# Side-chain changes in a nanobody designed against a BetI-type repressor protein

The target was the BetI-type transcriptional repressor C-terminal domain-containing protein from Burkholderia cepacia.

Target sequence: MTAEGRLEKVVRLLLEDGKQPRTQSLFVNFWALVQTQEFARKMLEEGYGFQRRVIAGFMEAVNPALSQAALARRAALVTAQIEGLIVLIPQRNRFPSDIKGIEDDAVMAVLALAKAP

Starting nanobody, numbered sequentially along the chain: DVQLVESGGGLVQPGGSLRLSCAASGFISSIASMGWFRQAPGKEREFIGAIIIALGVTYYAVSEKGRFTISRDNSKNTLYLQMNSLRPEDTAVYYCAAGRTPRLVFSEEIYDYWGQGTLVTVSS

All structures and outcomes described here came from computed predictions of the interface, not from measurements.

## Trial 1: asparagine in place of both Thr101 and Phe106

Two residues in the binder's CDR3 loop became asparagine. Thr101 had hydrogen-bonded to target Asp17, and Phe106 had rested against target Glu46 and Gly47. The variant ranked lower than the starting nanobody, which remained the working design. No reliable pose emerged, so the effect could not be traced to particular contacts or to either change.

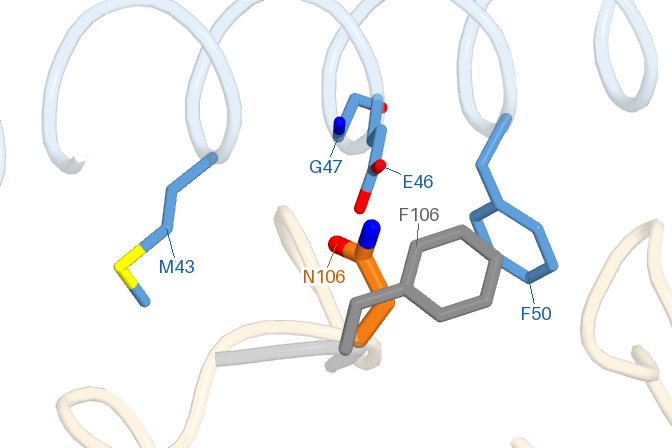
Asparagine (orange) in place of binder Phe106 (gray), with target Met43, Glu46, Gly47 and Phe50 (blue). Dashes in these pictures mark polar contacts in a single prediction; the discussion ignores those that don't recur across predictions.

## Trial 2: leucine in place of Phe106

Binder Phe106, whose ring lay on target Glu46 and Gly47, was changed to leucine. Computed binding went up, and this became the working design. Leu106 packed against target Phe50 instead. Elsewhere, binder Phe47, Leu55 and Tyr59 gained contacts with target Phe50, Lys9 and Val54, respectively. A smaller side chain that was still hydrophobic may have let the nanobody settle more closely against the target helices.

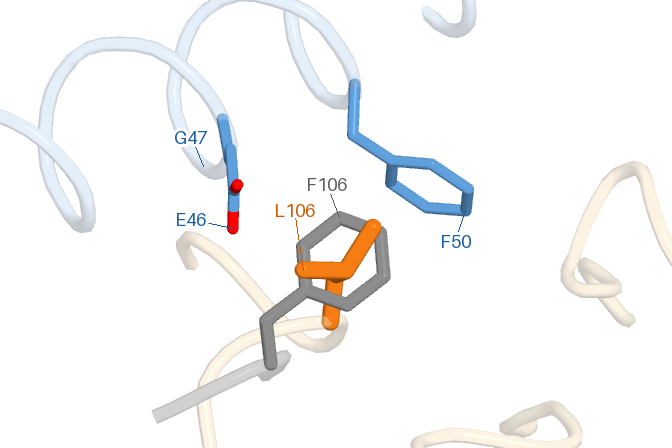
Leucine in place of binder Phe106, with target Glu46, Gly47 and Phe50.

## Trial 3: lysine in place of Thr101

Lysine was introduced in place of CDR3 Thr101, a hydrogen-bond partner of target Asp17. The variant was expected to be a much weaker binder and was set aside. Lys101 bonded to target Gln20 instead and touched Thr23, but lay near the positive charge of target Arg22. Some packing was gained, while binder Ala54, Arg103 and Leu104 each lost some. Charge repulsion and the missing Asp17 bond probably contributed to the decline.

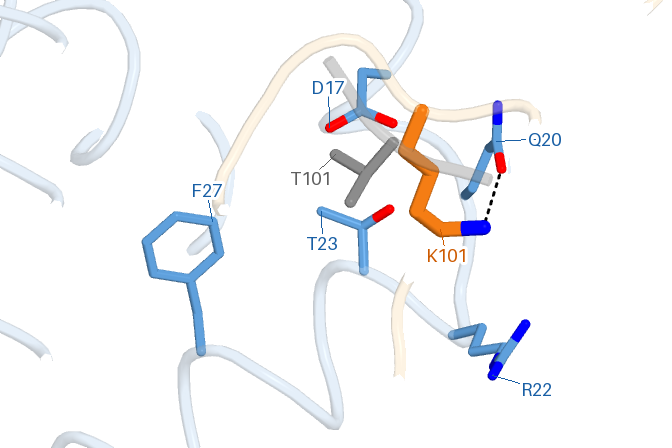
Lysine in place of binder Thr101, with target Asp17, Gln20, Arg22 and Thr23.

## Trial 4: isoleucine in place of Tyr59, histidine in place of Arg103

CDR2 Tyr59, which touched target Phe50 and Val54, became isoleucine, and CDR3 Arg103 became histidine. The arginine had formed salt bridges with target Asp17 and Glu83, hydrogen-bonded to the Leu14 backbone, and packed against Leu14, Phe27 and Glu83. The pair ranked far lower than the working design and could not be placed with confidence. Histidine, shorter and mostly uncharged, probably could not span both acids, although the Tyr59 change may also have mattered.

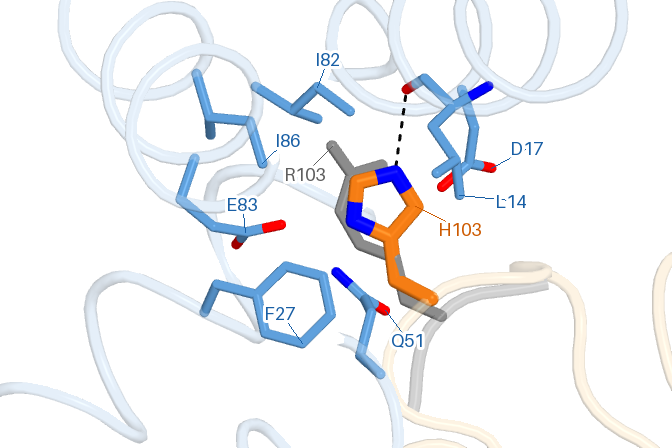
Histidine in place of binder Arg103, with target Leu14, Asp17, Phe27 and Glu83.

## Trial 5: histidine in place of Leu106

This trial put histidine in place of CDR3 Leu106, which leaned on target Phe50. The change was predicted to diminish binding, so leucine stayed. His106 kept the Phe50 contact and also reached target Glu46, so lost contacts did not explain the result. Its polar ring may have suited the Phe50 surface less well than an aliphatic chain.

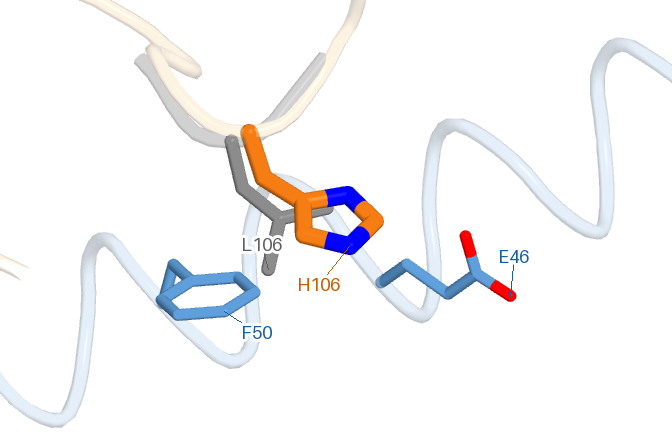
Histidine in place of binder Leu106, with target Glu46 and Phe50.

## Trial 6: isoleucine in place of Arg103

Binder Arg103, the bridge between target Asp17 and Glu83, was changed to isoleucine on its own. Computed binding went down sharply relative to the working design, and no dependable binding geometry was found. A branched hydrocarbon can supply neither salt bridges nor a side-chain hydrogen bond, which suggested that this site needed more than hydrophobic packing.

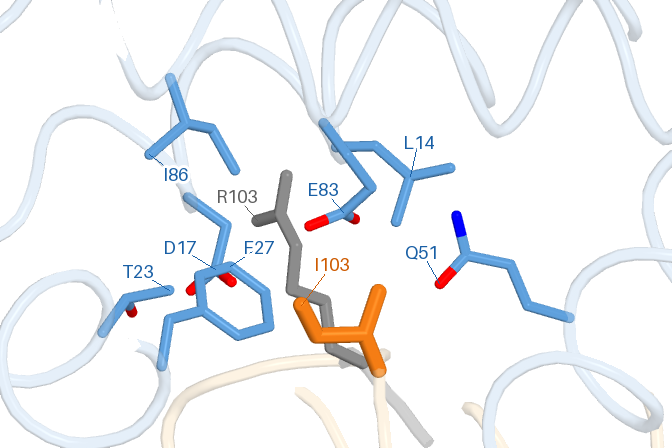
Isoleucine in place of binder Arg103, with target Leu14, Asp17, Phe27 and Glu83.

## Trial 7: phenylalanine in place of Leu55, asparagine in place of Arg103

CDR2 Leu55, nestled against target Lys9, Val10 and Leu13, became phenylalanine, while binder Arg103, paired with target Asp17 and Glu83, became asparagine. This combination was expected to be a far weaker binder than the working design. Its pose was uncertain. Asparagine could donate hydrogen bonds but likely lacked the necessary reach and charge; the phenylalanine's effect could not be separated.

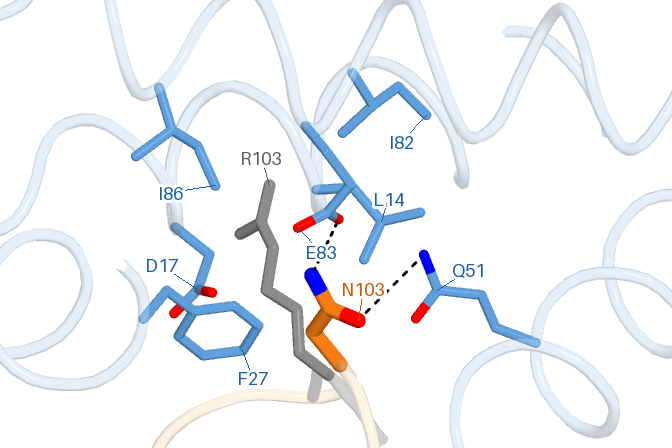
Asparagine in place of binder Arg103, with target Leu14, Asp17, Phe27 and Glu83.

## Trial 8: methionine in place of Arg103, aspartate in place of Leu106

In CDR3, Arg103 became methionine and Leu106 became aspartate. The former had engaged target Asp17 and Glu83, and the latter target Phe50. Together the changes were predicted to diminish binding greatly, and neither was kept. The modelled complex was too uncertain to assign contacts. Methionine offered length without charge, and aspartate would have brought an acid near hydrophobic Phe50 and acidic Glu46 of the target, so both were plausible liabilities.

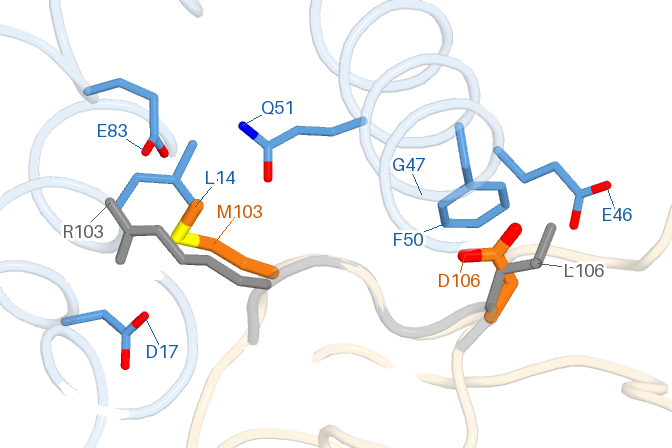
Methionine and aspartate in place of binder Arg103 and Leu106, with target Asp17, Glu46, Phe50 and Glu83.

## Trial 9: methionine in place of Ser107, tyrosine in place of Asp112

CDR3 Ser107, in contact with target Met43, became methionine, and binder Asp112, salt-bridged to target Arg22, became tyrosine. The variant ranked lower than the working design. Met107 reached target Phe30, Leu44 and Gly47, and binder Ile110 met target Phe27, but Tyr112 found no lasting partner. Losing the salt bridge may have outweighed the added packing.

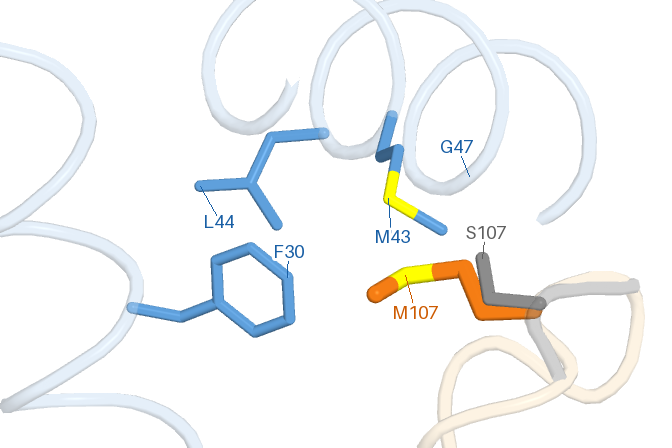
Methionine in place of binder Ser107, with target Phe30, Met43, Leu44 and Gly47.

## Trial 10: valine in place of Leu55, serine in place of Arg103

The binder received valine in place of Leu55, which touched target Lys9, Val10 and Leu13, and serine in place of Arg103, which linked target Asp17 and Glu83. Computed binding fell far below that of the working design, with no credible pose. Serine was probably too short and too weakly interacting to stand in for arginine, while valine's share of the loss remained unknown.

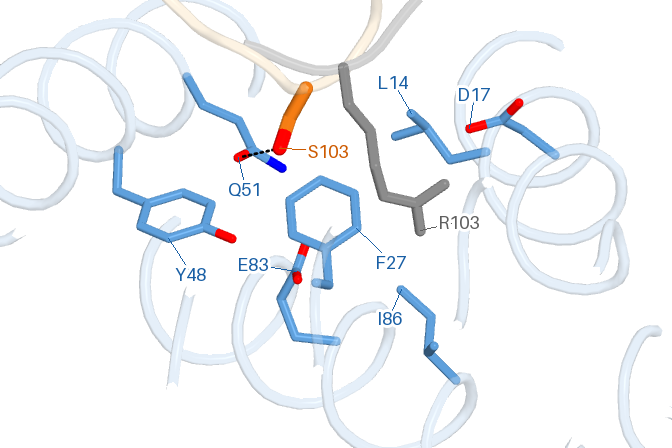
Serine in place of binder Arg103, with target Leu14, Asp17, Phe27 and Glu83.

## Trial 11: tryptophan in place of both Leu55 and Asp112

Binder Leu55 and Asp112 both became tryptophan. The leucine had covered target Lys9, Val10 and Leu13, and the aspartate had paired with target Arg22. A much weaker binder was predicted, leaving the working design unchanged. Although Arg103 was intact, the nanobody had no well-defined position on the target. Crowding at position 55, loss of the salt bridge, or both could have been responsible.

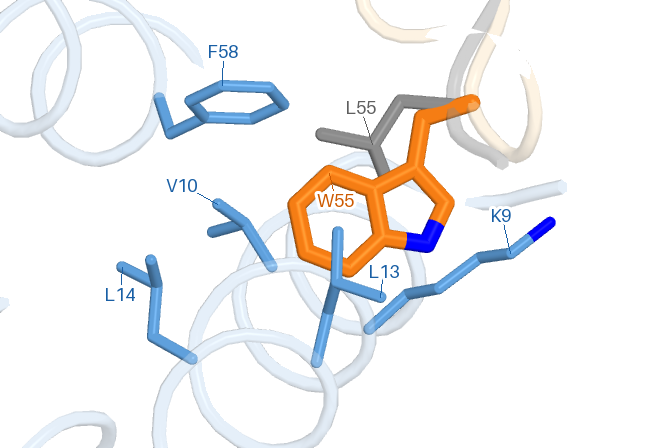
Tryptophan in place of binder Leu55, overlaid on the working design's pose, with target Lys9, Val10, Leu13, Leu14 and Phe58.

## Trial 12: asparagine in place of Ile52, serine in place of Tyr59

In CDR2, Ile52, which only grazed target Leu13, became asparagine, and Tyr59, which lay over target Phe50 and Val54, became serine. Computed binding went down, and both changes were dropped. Asn52 made no persistent contact, and Ser59 retained only Phe50. Binder Val57, Val105 and Leu106 picked up contacts, but binder Leu104 lost those with target Phe27, Gly47 and Tyr48. The more polar CDR2 surface may have shifted how CDR3 sat.

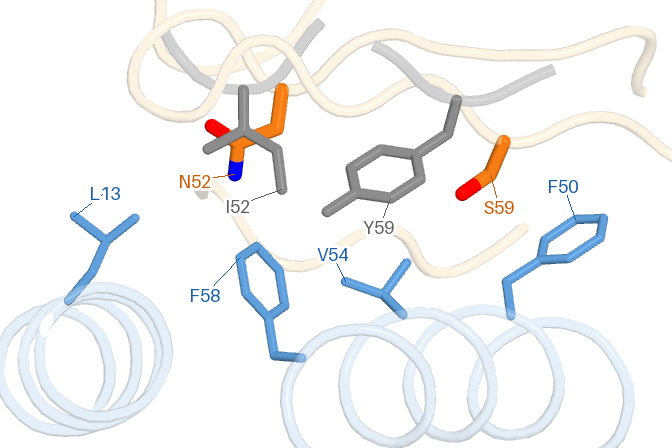
Asparagine and serine in place of binder Ile52 and Tyr59, with target Leu13, Phe50, Val54 and Phe58.

## Trial 13: serine in place of Thr101

Binder Thr101, hydrogen-bonded to target Asp17, was changed to serine. The variant ranked lower than the working design. Ser101 made the same hydrogen bond, so the contacts gave no explanation. Threonine's additional methyl group may have helped to hold the hydroxyl or the loop in position.

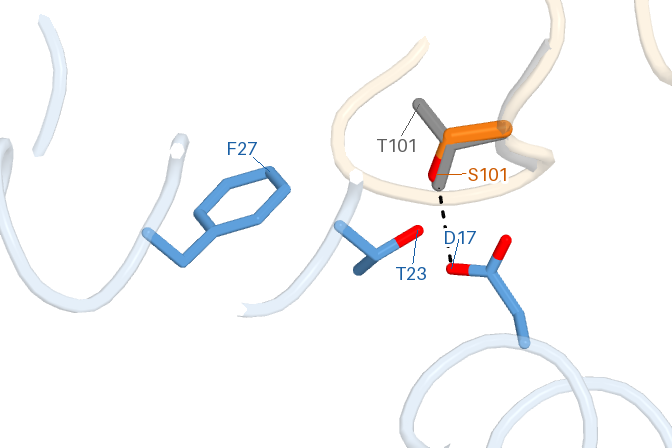
Serine in place of binder Thr101, with target Asp17, Thr23 and Phe27.

## Trial 14: asparagine in place of Thr101

Asparagine in place of binder Thr101, the partner of target Asp17, was now tested alone. It was predicted to diminish binding severely, and threonine was retained. No trustworthy pose was obtained. Taken with the lysine and serine variants, this suggested a preference for a compact, branched side chain bearing a hydroxyl, rather than for polarity in general.

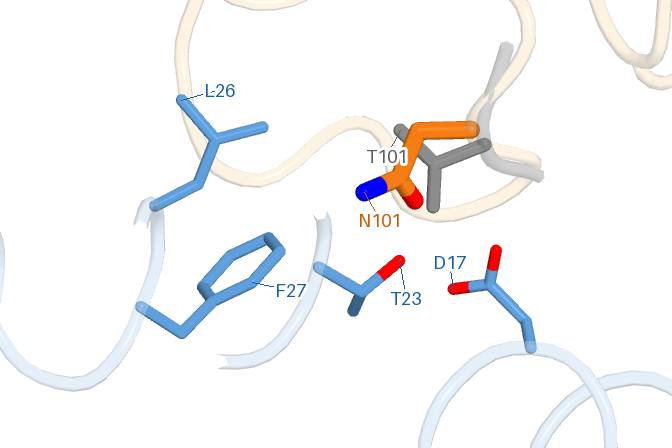
Asparagine in place of binder Thr101, with target Asp17, Thr23, Leu26 and Phe27.

## Trial 15: phenylalanine in place of Leu104, isoleucine in place of Val105

In CDR3, Leu104 became phenylalanine and Val105 became isoleucine. Leu104 had contacted target Phe27, Gly47, Tyr48 and Gln51, with a backbone hydrogen bond to Gln51, and Val105 had touched target Phe50. The pair was predicted to boost binding greatly, and the variant became the working design.

Phe104 gave up the Gln51 interactions, kept the others, and added target Met43 and Leu44. Ile105 stayed on target Phe50, which binder Phe47 no longer touched, and binder Ile110 gained contact with target Leu26. The larger side chains probably filled this mostly hydrophobic surface more completely, though neither change could be credited alone.

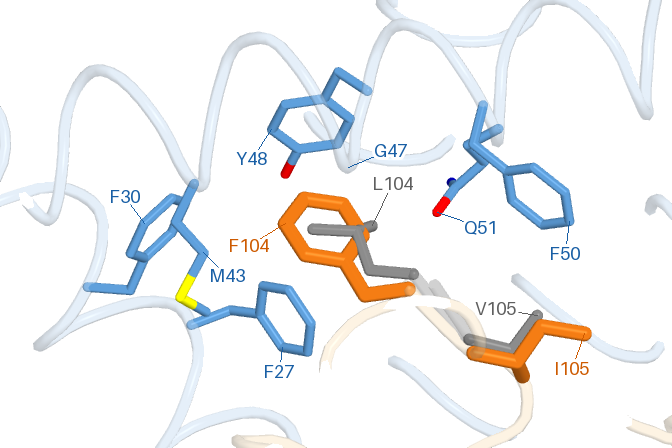
Phenylalanine and isoleucine in place of binder Leu104 and Val105, with target Phe27, Met43, Gly47, Tyr48, Phe50 and Gln51.

## Trial 16: proline in place of Tyr59, arginine in place of Pro102

CDR2 Tyr59, set against target Phe50 and Val54, became proline, and CDR3 Pro102, against target Leu13 and Asp17, became arginine. The result ranked lower than the working design. Both new residues preserved that packing, and Arg102 added a backbone hydrogen bond and a salt bridge to Asp17. Binder Arg103, however, lost its own bridge to that acid. The arginines may have competed, and moving a proline into or out of a position could also have disturbed the backbone.

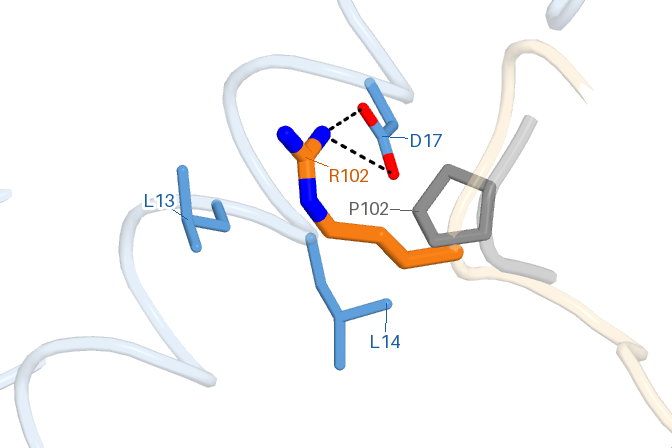
Arginine in place of binder Pro102, with target Leu13, Leu14 and Asp17.

## Phe104, Ile105 and Leu106 together

The best design came from trial 15 and carried phenylalanine in place of Leu104, isoleucine in place of Val105 and leucine in place of Phe106. It ranked far higher than the starting nanobody, and its interface was predicted with confidence.

Final sequence: DVQLVESGGGLVQPGGSLRLSCAASGFISSIASMGWFRQAPGKEREFIGAIIIALGVTYYAVSEKGRFTISRDNSKNTLYLQMNSLRPEDTAVYYCAAGRTPRFILSEEIYDYWGQGTLVTVSS

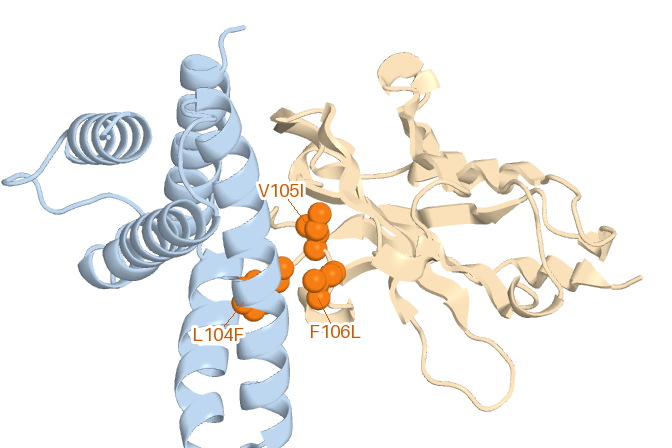
The final complex, with the target in pale blue, the binder in pale orange and side chains differing from the start as orange spheres.

The predictions favored a binder whose CDR3 combined a charged anchor with hydrophobic packing. The anchor was arginine at 103, bridging target Asp17 and Glu83, supported by threonine at 101 and proline at 102 beside Asp17. For packing, they favored phenylalanine at 104, between target Phe27 and the helix bearing Met43 and Tyr48, together with isoleucine at 105 and leucine at 106 against target Phe50. The best design also kept Leu55 on target Lys9, Val10 and Leu13, Tyr59 on target Phe50 and Val54, and Asp112 paired with target Arg22, although these positions, like 102, were changed only in combinations.

The predictions argued against replacing binder Arg103 or Thr101, and against polar or aromatic side chains at 106. More tentatively, they disfavored extra positive charge near target Arg22, a second arginine competing for target Asp17, and bulky aromatic residues at binder positions 55 and 112.